Researcher: A phenylalanine on a beta strand, with tryptophans nearby, marks this site on a bacterial DUF1905 domain-containing protein.

The target is: MRFEFTAPLWEWSARAEWFFVTVPDEASADIREIPRPPRGFGSVRVSVRVGGSSWTTSIFPDSTVGCYVLPIKKAVRVAEGLAEGGEVAVSLTVLDL

The starting minibinder is: GIKKLAFLISAEPDPKDPNKYKLYLAIIAEDDDGKEEIVEREVTMPKDPNATEKVKVPFIKIIKSTVTLTITPKGLPKNGLTNVEATPANQ

Computed backbone of the complex, before any changes:
């Protein structure tokens, strides 16, 4: 199951130099409803494409806002010229269904 | 070098002890080549803003060993993207 969206890149607080995008409300709700094997507190394995970069990672539920967050690793940020506050066009495919 | 971030995915009261929380953590490591490894761990901690716990994290892809980290939440655990300090246990 594939989802496409744009979202701003943001840095994890406390100057961690780690960056994320938030999966929008509608996509997050749809992902939450996908039947899958139980895993901790709801992390989801995904395949991600941003520009010319593709990789696998996990998204994590942020229960304060009811959305998943997607880590954007440094290699992708450098390759695609991503900056904090910039919009990121994401194609996300849920794995292990 | 290898950079690590530990963060809290969620916390819930321990059903067996009202003075403890069950924390579900994600620990992300990234090497200089941009390789990423994510490990998830569950730890039970006291409801004490000064509490710490040790967790063994097998980083089998990029470090190829098990790292022991001391987990130090900032304040009482709560859900959301809360920064959790993760330091080597040997310091």
């Amino acid at each position: 199951m594939r989802f496409e969206f744009t979202a701003p890149l943001w840095e994890w607080s406390a100057r961690a130099e780690w960056f994320f995008v938030t999966v929008p409300d509608e996509a997050s709700a749809d992902i939450r409803e996908i039947p899958r094997p139980p895993r901790g507190f709801g992390s989801v394995r995904v395949s991600v494409r941003v520009g010319g970069s593709s990789w696998t990672t996990s998204i994590f539920p942020d229960s304060t806002v009811g959305c998943y967050v997607l880590p954007i690793k440094k290699a992708v940020r450098v390759a695609e010229g991503l900056a904090e506050g910039g919009e990121v066009a994401v194609s996300l495919t849920v794995l292990d269904l | 070098g290898i950079k690590k971030l530990a963060f809290l995915i969620s916390a819930e009261p321990d059903p067996k002890d009202p003075n403890k929380y069950k924390l579900y953590l994600a620990i992300i490591a990234e090497d200089d080549d941009g390789k990423e490894e994510i490990v998830e761990r569950e730890v039970t901690m006291p409801k004490d803003p000064n509490a710490t716990e040790k967790v063994k994290v097998p980083f089998i892809k990029i470090i190829k060993s098990t790292v022991t980290l001391t987990i130090t939440p900032k304040g009482l655990p709560k859900n959301g993207l809360t920064n959790v300090e993760a330091t080597p246990a040997n310091q």

How do they meet?

Modeller: Three binder strands and a loop cover that residue, target Phe60, along with target Trp12, Trp18, Phe20 and Phe41. All structures and binding effects here are computed, not measured.

Researcher: I'll give changes to the binder, then the target residues touched. Take Ile9Phe/Tyr24Arg/Thr82Phe. Ile9 rests on Phe60 and Pro61, Tyr24 on Phe41, and Thr82 grazes Trp12.

Modeller: It underperforms the start, our working design, in silico. No reliable pose emerges to show why.

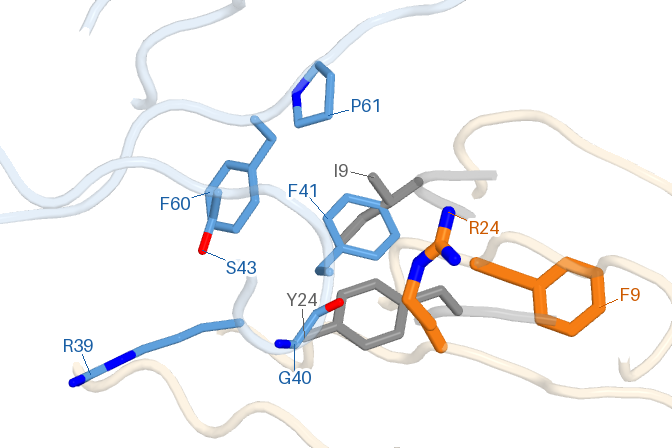
Tyr24Arg and Ile9Phe near target Phe41 and Phe60, with old side chains gray, new ones orange and target residues blue. Here and below, any dashes link polar atoms that lie close in one sampled model; only those that persist from model to model count as bonds in the text.

Researcher: Tyr24Ile/Leu81Tyr? Tyr24 meets Phe41, and loop residue Leu81 meets Trp10, Trp12 and Asp62.

Modeller: The pair is predicted to be neutral. Ile24 still reaches target Phe41, while Tyr81 makes no lasting contact, suggesting Leu81's packing is dispensable here.

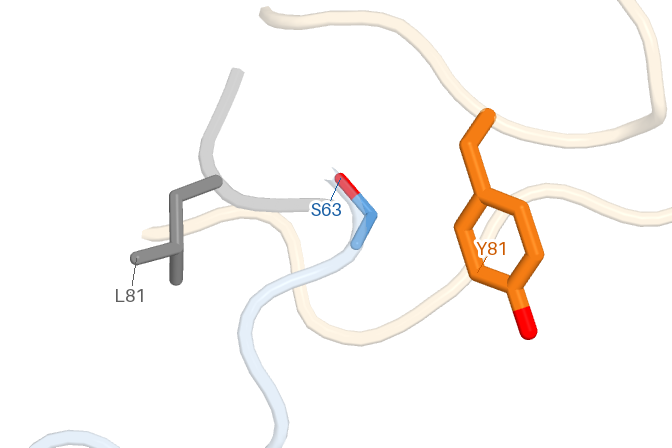
Leu81Tyr near target Ser63, with the old binder overlaid on the new pose.

Researcher: Ala26Leu/Ile28Ala, on the second strand? Ala26 faces Phe60, and Ile28 faces Trp18.

Modeller: This is predicted to be strongly deleterious, with no dependable pose. Leucine may crowd target Phe60, or alanine may leave Trp18 uncovered.

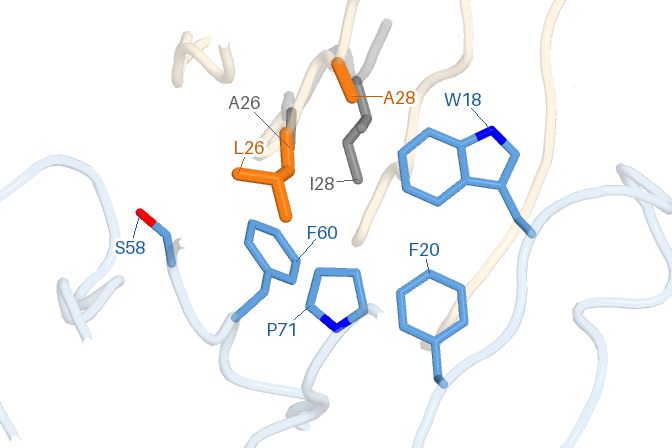
Ile28Ala and Ala26Leu near target Trp18 and Phe60.

Researcher: Glu30Asp/Ile38Lys/Asn79Tyr? Glu30 touches Trp18 and hydrogen-bonds to Lys74's backbone, Ile38 covers Phe60, and Asn79 brushes Ser63 and Thr64.

Modeller: The mutant is predicted to bind far more weakly, and its placement is uncertain. Aspartate may fall short of the backbone, and lysine probably suits an aromatic patch poorly.

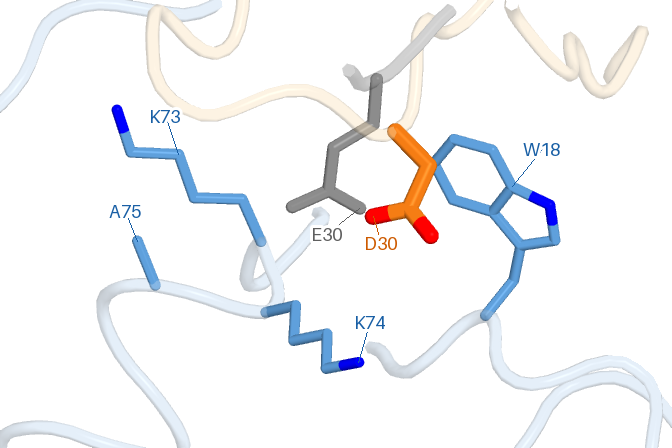
Glu30Asp near target Trp18 and Lys74.

Researcher: Phe7Ala/Glu40Met/Asn79Asp? Phe7 lies against Trp12, Phe20 and Phe60, Glu40 hydrogen-bonds to Ser43, and Asn79 skims Ser63 and Thr64.

Modeller: It underperforms badly in silico, without a clear pose. Losing a central ring or that hydrogen bond could each contribute.

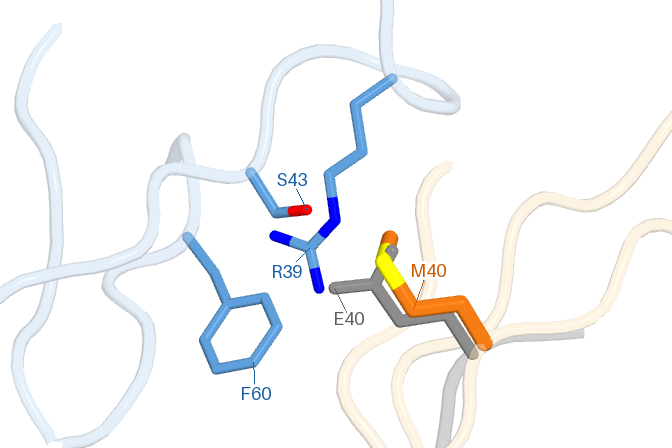
Glu40Met near target Ser43 and Phe60, with the mutant overlaid on the earlier pose.

Researcher: Leu5Tyr/Glu30Arg? Leu5 sits among Trp12, Trp18 and Phe20, and Glu30 against Trp18 and Lys74.

Modeller: Together they are predicted to be very harmful, leaving no trustworthy pose. Tyrosine may be too bulky, and target Lys73 and Lys74 may repel arginine.

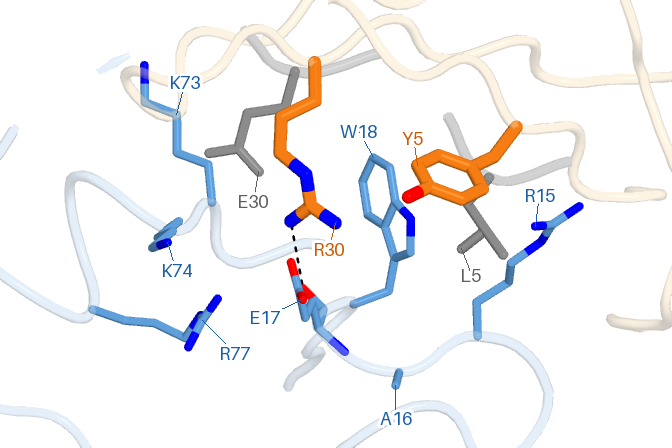
Glu30Arg and Leu5Tyr near target Trp18, Lys73 and Lys74.

Researcher: Glu40Leu/Leu81His? Glu40 bonds to Ser43, and Leu81 contacts Trp10, Trp12 and Asp62.

Modeller: Much weaker binding is predicted, with the pose unresolved. Leucine cannot make glutamate's hydrogen bond, a plausible cause, though histidine may contribute.

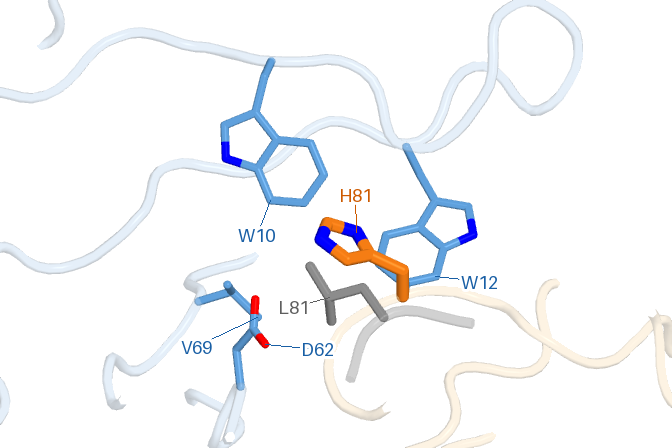
Leu81His near target Trp10, Trp12 and Asp62.

Researcher: Tyr24Lys/Asn83Leu? Tyr24 leans on Phe41, and loop residue Asn83 hydrogen-bonds to Trp12.

Modeller: These are predicted to be harmless. Both new side chains lie against the same rings, so nonpolar contact perhaps offsets the lost bond.

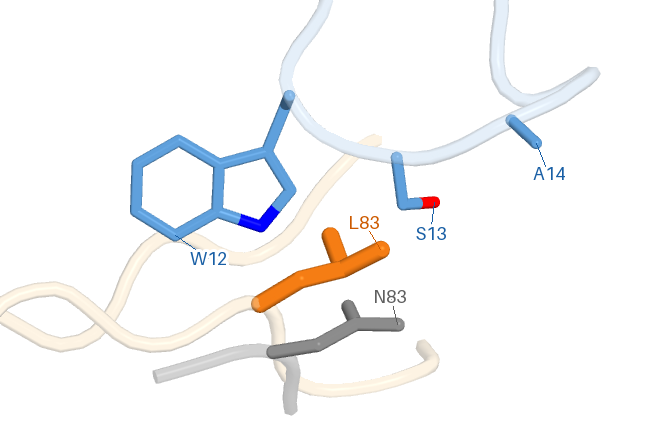
Asn83Leu near target Trp12.

Researcher: Leu5Ala/Ile9Asn/Asn83Leu? Leu5 touches Trp12, Trp18 and Phe20, Ile9 touches Phe60 and Pro61, and Asn83 bonds to Trp12.

Modeller: The effect is predicted to be neutral. Ala5 keeps only Trp18, Asn9 shifts to Phe41, and Leu83 meets Trp12 and Ala16. A new bond from binder Ser10 to target Gly40's backbone may help compensate.

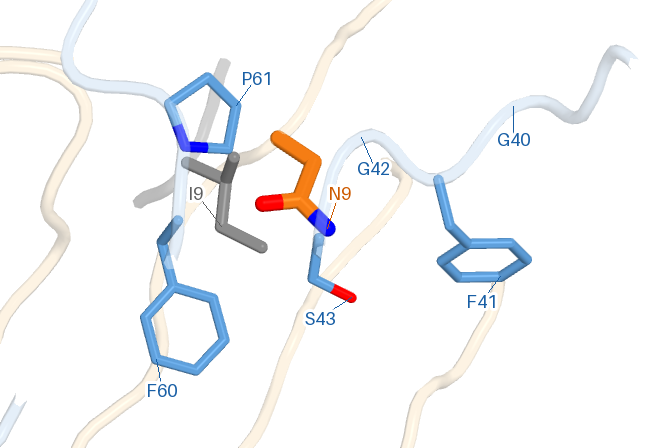
Ile9Asn near target Phe41, Phe60 and Pro61.

Researcher: Leu81Ile/Thr82Val? Leu81 lies on Trp10, Trp12 and Asp62, while Thr82 hardly reaches Trp12.

Modeller: It roughly matches the working design in silico. Ile81 moves to target Thr64 and Val82 has no stable partner, again suggesting an adaptable loop.

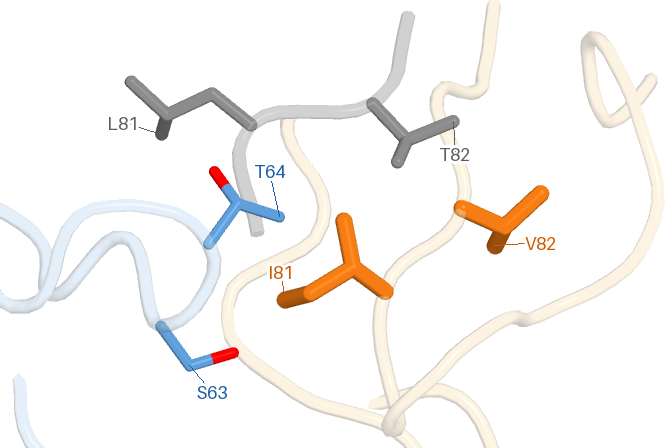
Leu81Ile and Thr82Val near target Ser63 and Thr64, with the old binder overlaid on the new pose.

Researcher: Lys4Tyr/Ile9Phe, on the first strand? Lys4 grazes Trp18, and Ile9 covers Phe60 and Pro61.

Modeller: This mutant outperforms the start in silico and becomes the working design. Phe9 spans target Phe41, Ser43, Phe60 and Pro61, and Tyr4's backbone bonds to target Arg15. Phenylalanine plausibly bridges the target's rings better, though neither change is isolated.

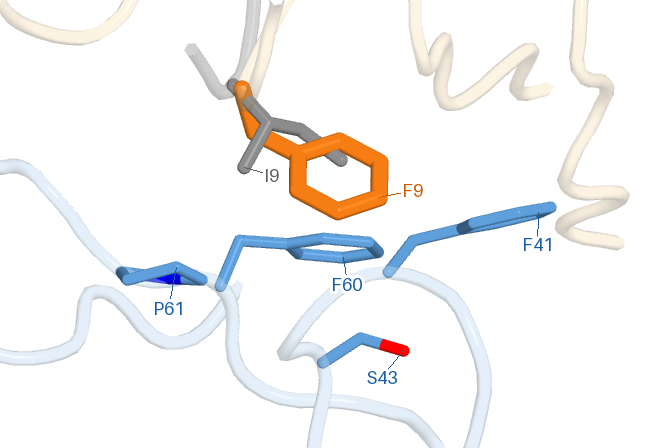
Ile9Phe near target Phe41, Ser43, Phe60 and Pro61.

Researcher: Asp33Ser/Glu40Tyr/Asn83Asp? Asp33 brushes Ala75, Glu40 meets Phe41, Phe60 and Ser43, and Asn83 meets Trp12.

Modeller: The set is predicted to be highly deleterious. Tyr40 bonds to target Ser58 instead of Ser43, and Asp83 forms a salt bridge with target Arg15, while binder Lys3 loses its own with target Glu17. The new contacts apparently cannot replace the old.

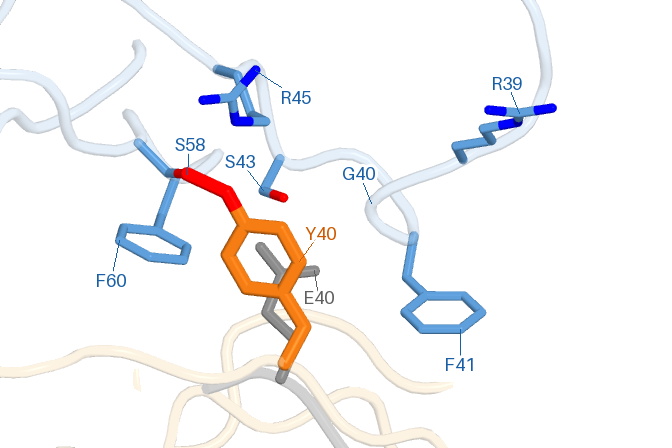
Glu40Tyr near target Phe41, Ser43, Ser58 and Phe60.

Researcher: Asp33Lys/Asn83Glu? Again, Asp33 skims Ala75 and Asn83 rests on Trp12.

Modeller: This is predicted to be helpful, and both changes join the working design. Glu83 hydrogen-bonds to target Trp12, perhaps through its longer reach, and binder Glu30 regains its bond to target Lys74's backbone. Lys33 has no lasting contact but could act indirectly.

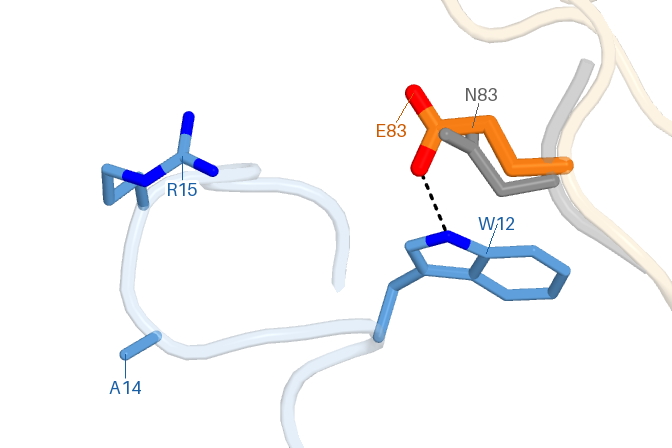
Asn83Glu near target Trp12 and Arg15.

Researcher: Tyr24Arg/Lys78Glu/Asn90Asp? Tyr24 touches Phe41; the other two sit in loops without regular target partners.

Modeller: It is predicted to bind more weakly. Arg24 keeps Phe41, but binder Ile28 loses target Phe60. The added acids make no stable contacts, so the cause is unclear.

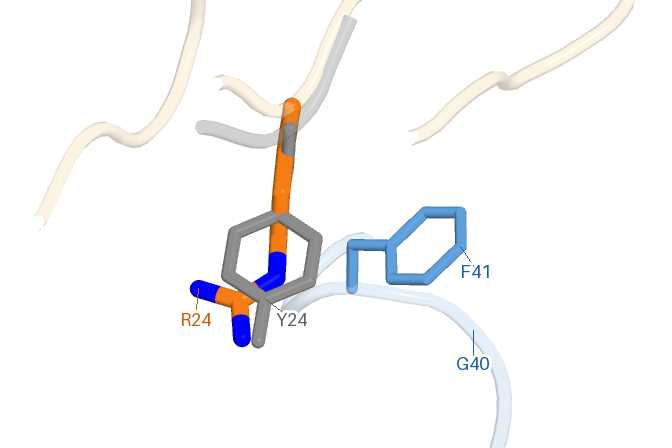
Tyr24Arg near target Gly40 and Phe41.

Researcher: And just Tyr24Arg/Asn90Asp, from those same contacts?

Modeller: That also underperforms in silico, so the loss does not require Lys78Glu. Arg24 only grazes target Phe41, and either change could be responsible.

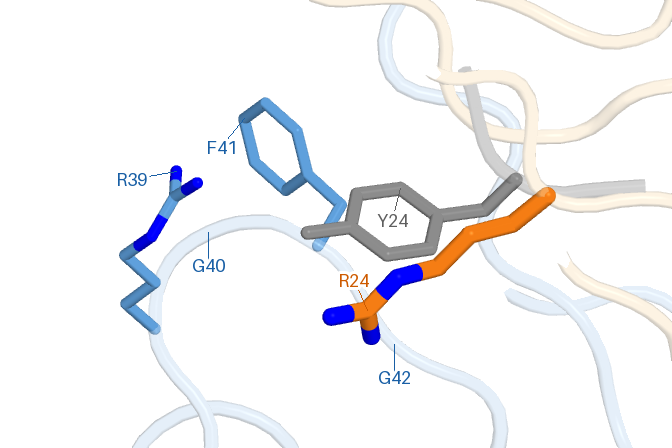
Tyr24Arg near target Arg39 and Phe41.

Researcher: Tyr24Arg/Pro73Arg/Thr82Phe? Tyr24 meets Phe41, loop residue Pro73 has no consistent partner, and Thr82 brushes Trp12.

Modeller: It is predicted to bind more tightly and becomes the working design. The changed positions keep much the same contacts, leaving the gain unexplained, though binder Lys3 adds a bond to target Ala16's backbone. Arg24 seems acceptable in some combinations.

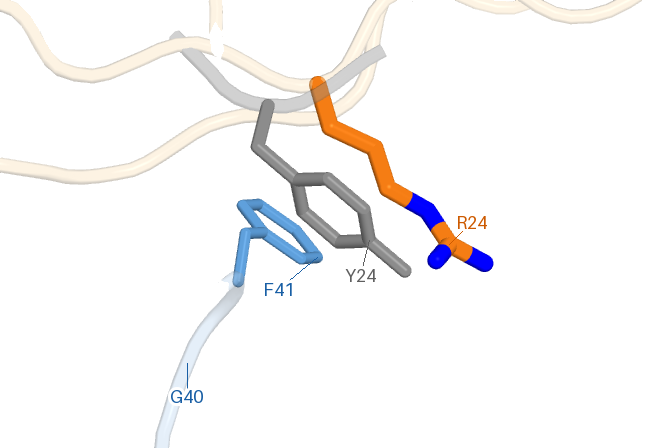
Tyr24Arg beside target Gly40 and Phe41.

Researcher: Leu5Phe/Ile28Leu/Ile38Leu? Leu5 contacts Trp12, Trp18 and Phe20, Ile28 spans Trp18 and Phe60, and Ile38 touches Phe60.

Modeller: These are predicted to be very harmful. Phe5 trades target Trp12 for Phe60 and Pro71, while binder Leu28 and Ala26 lose Phe60. Shape probably matters here as well as hydrophobicity.

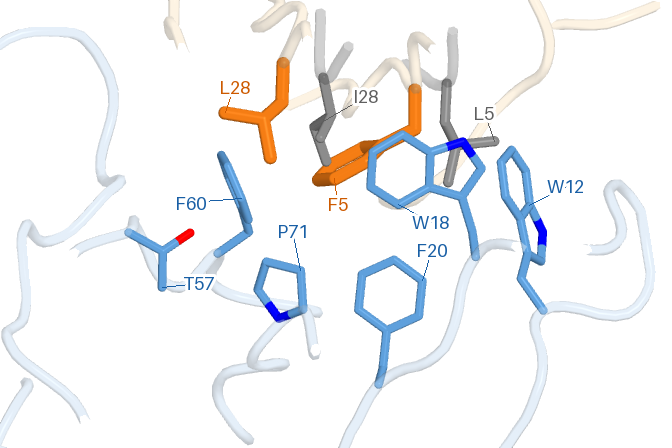
Leu5Phe and Ile28Leu near target Trp18, Phe20 and Phe60.

Researcher: Ile28Tyr/Phe82Val? Ile28 lies on Trp18 and Phe60, and Phe82 skims Trp12.

Modeller: The mutant underperforms sharply in silico. Tyr28 meets target Trp18 and Pro71 but misses Phe60, while Val82 still skims Trp12, making the bulky tyrosine the likelier cause.

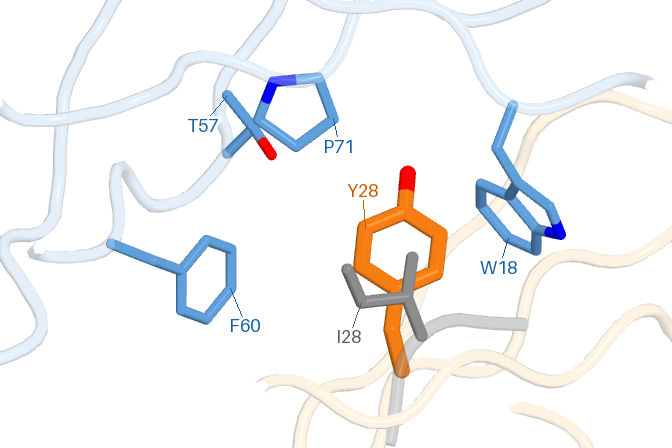
Ile28Tyr near target Trp18, Phe60 and Pro71.

Researcher: Glu36Trp/Glu40Leu, on the third strand? Glu36 bonds to Thr57 and touches Lys73; Glu40 bonds to Ser43 and Phe41's backbone.

Modeller: Far weaker binding is predicted, with no credible pose. These polar target groups probably need the hydrogen-bond acceptors that glutamates supply.

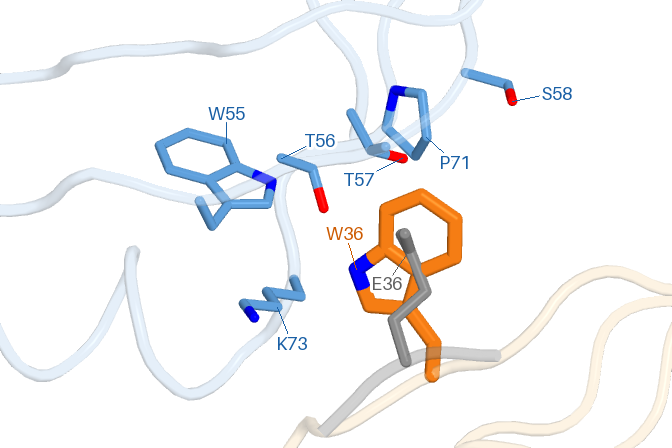
Glu36Trp near target Thr57 and Lys73, with the mutant overlaid on the earlier pose.

Researcher: Which design is best overall?

Modeller: The one carrying Lys4Tyr/Ile9Phe/Tyr24Arg/Asp33Lys/Pro73Arg/Thr82Phe/Asn83Glu. It far outperforms the start in silico, with a confidently modelled interface.

Its sequence is: GIKYLAFLFSAEPDPKDPNKYKLRLAIIAEDDKGKEEIVEREVTMPKDPNATEKVKVPFIKIIKSTVTLTITRKGLPKNGLFEVEATPANQ

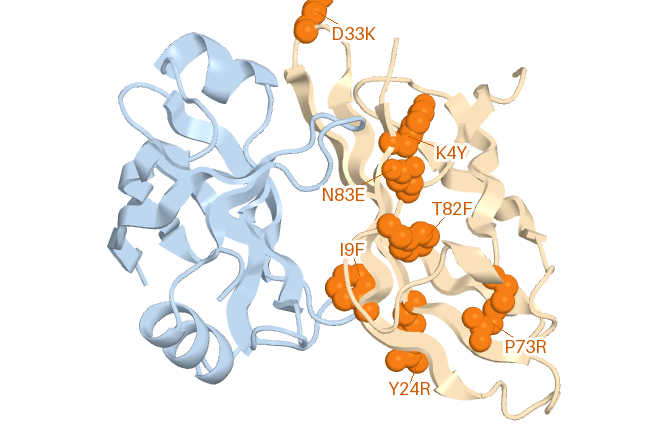
The final complex, with the target pale blue, the binder pale orange and side chains differing from the start as orange spheres.

Researcher: What does this target want from a binder?

Modeller: The predictions favor a closely fitted hydrophobic face: binder Leu5 and Ile28 against target Trp18, and Phe7, a small Ala26 and Ile38 around target Phe60, with Phe9 bridging to Phe41. Around it they favor hydrogen bonds, from binder Lys3 to the backbone of target Ala16 and Glu17, and from binder Glu30, Glu36 and Glu40 to target Lys74's backbone, Thr57 and Ser43, respectively. Binder positions 24, 81 and 83 accept more variety.

Because the changes come in groups, these individual preferences are inferences. Still, the predictions argue against reshaping Ile28, stripping Phe7's ring, enlarging Leu5 or Ala26, putting a charge at position 38, or replacing those three glutamates.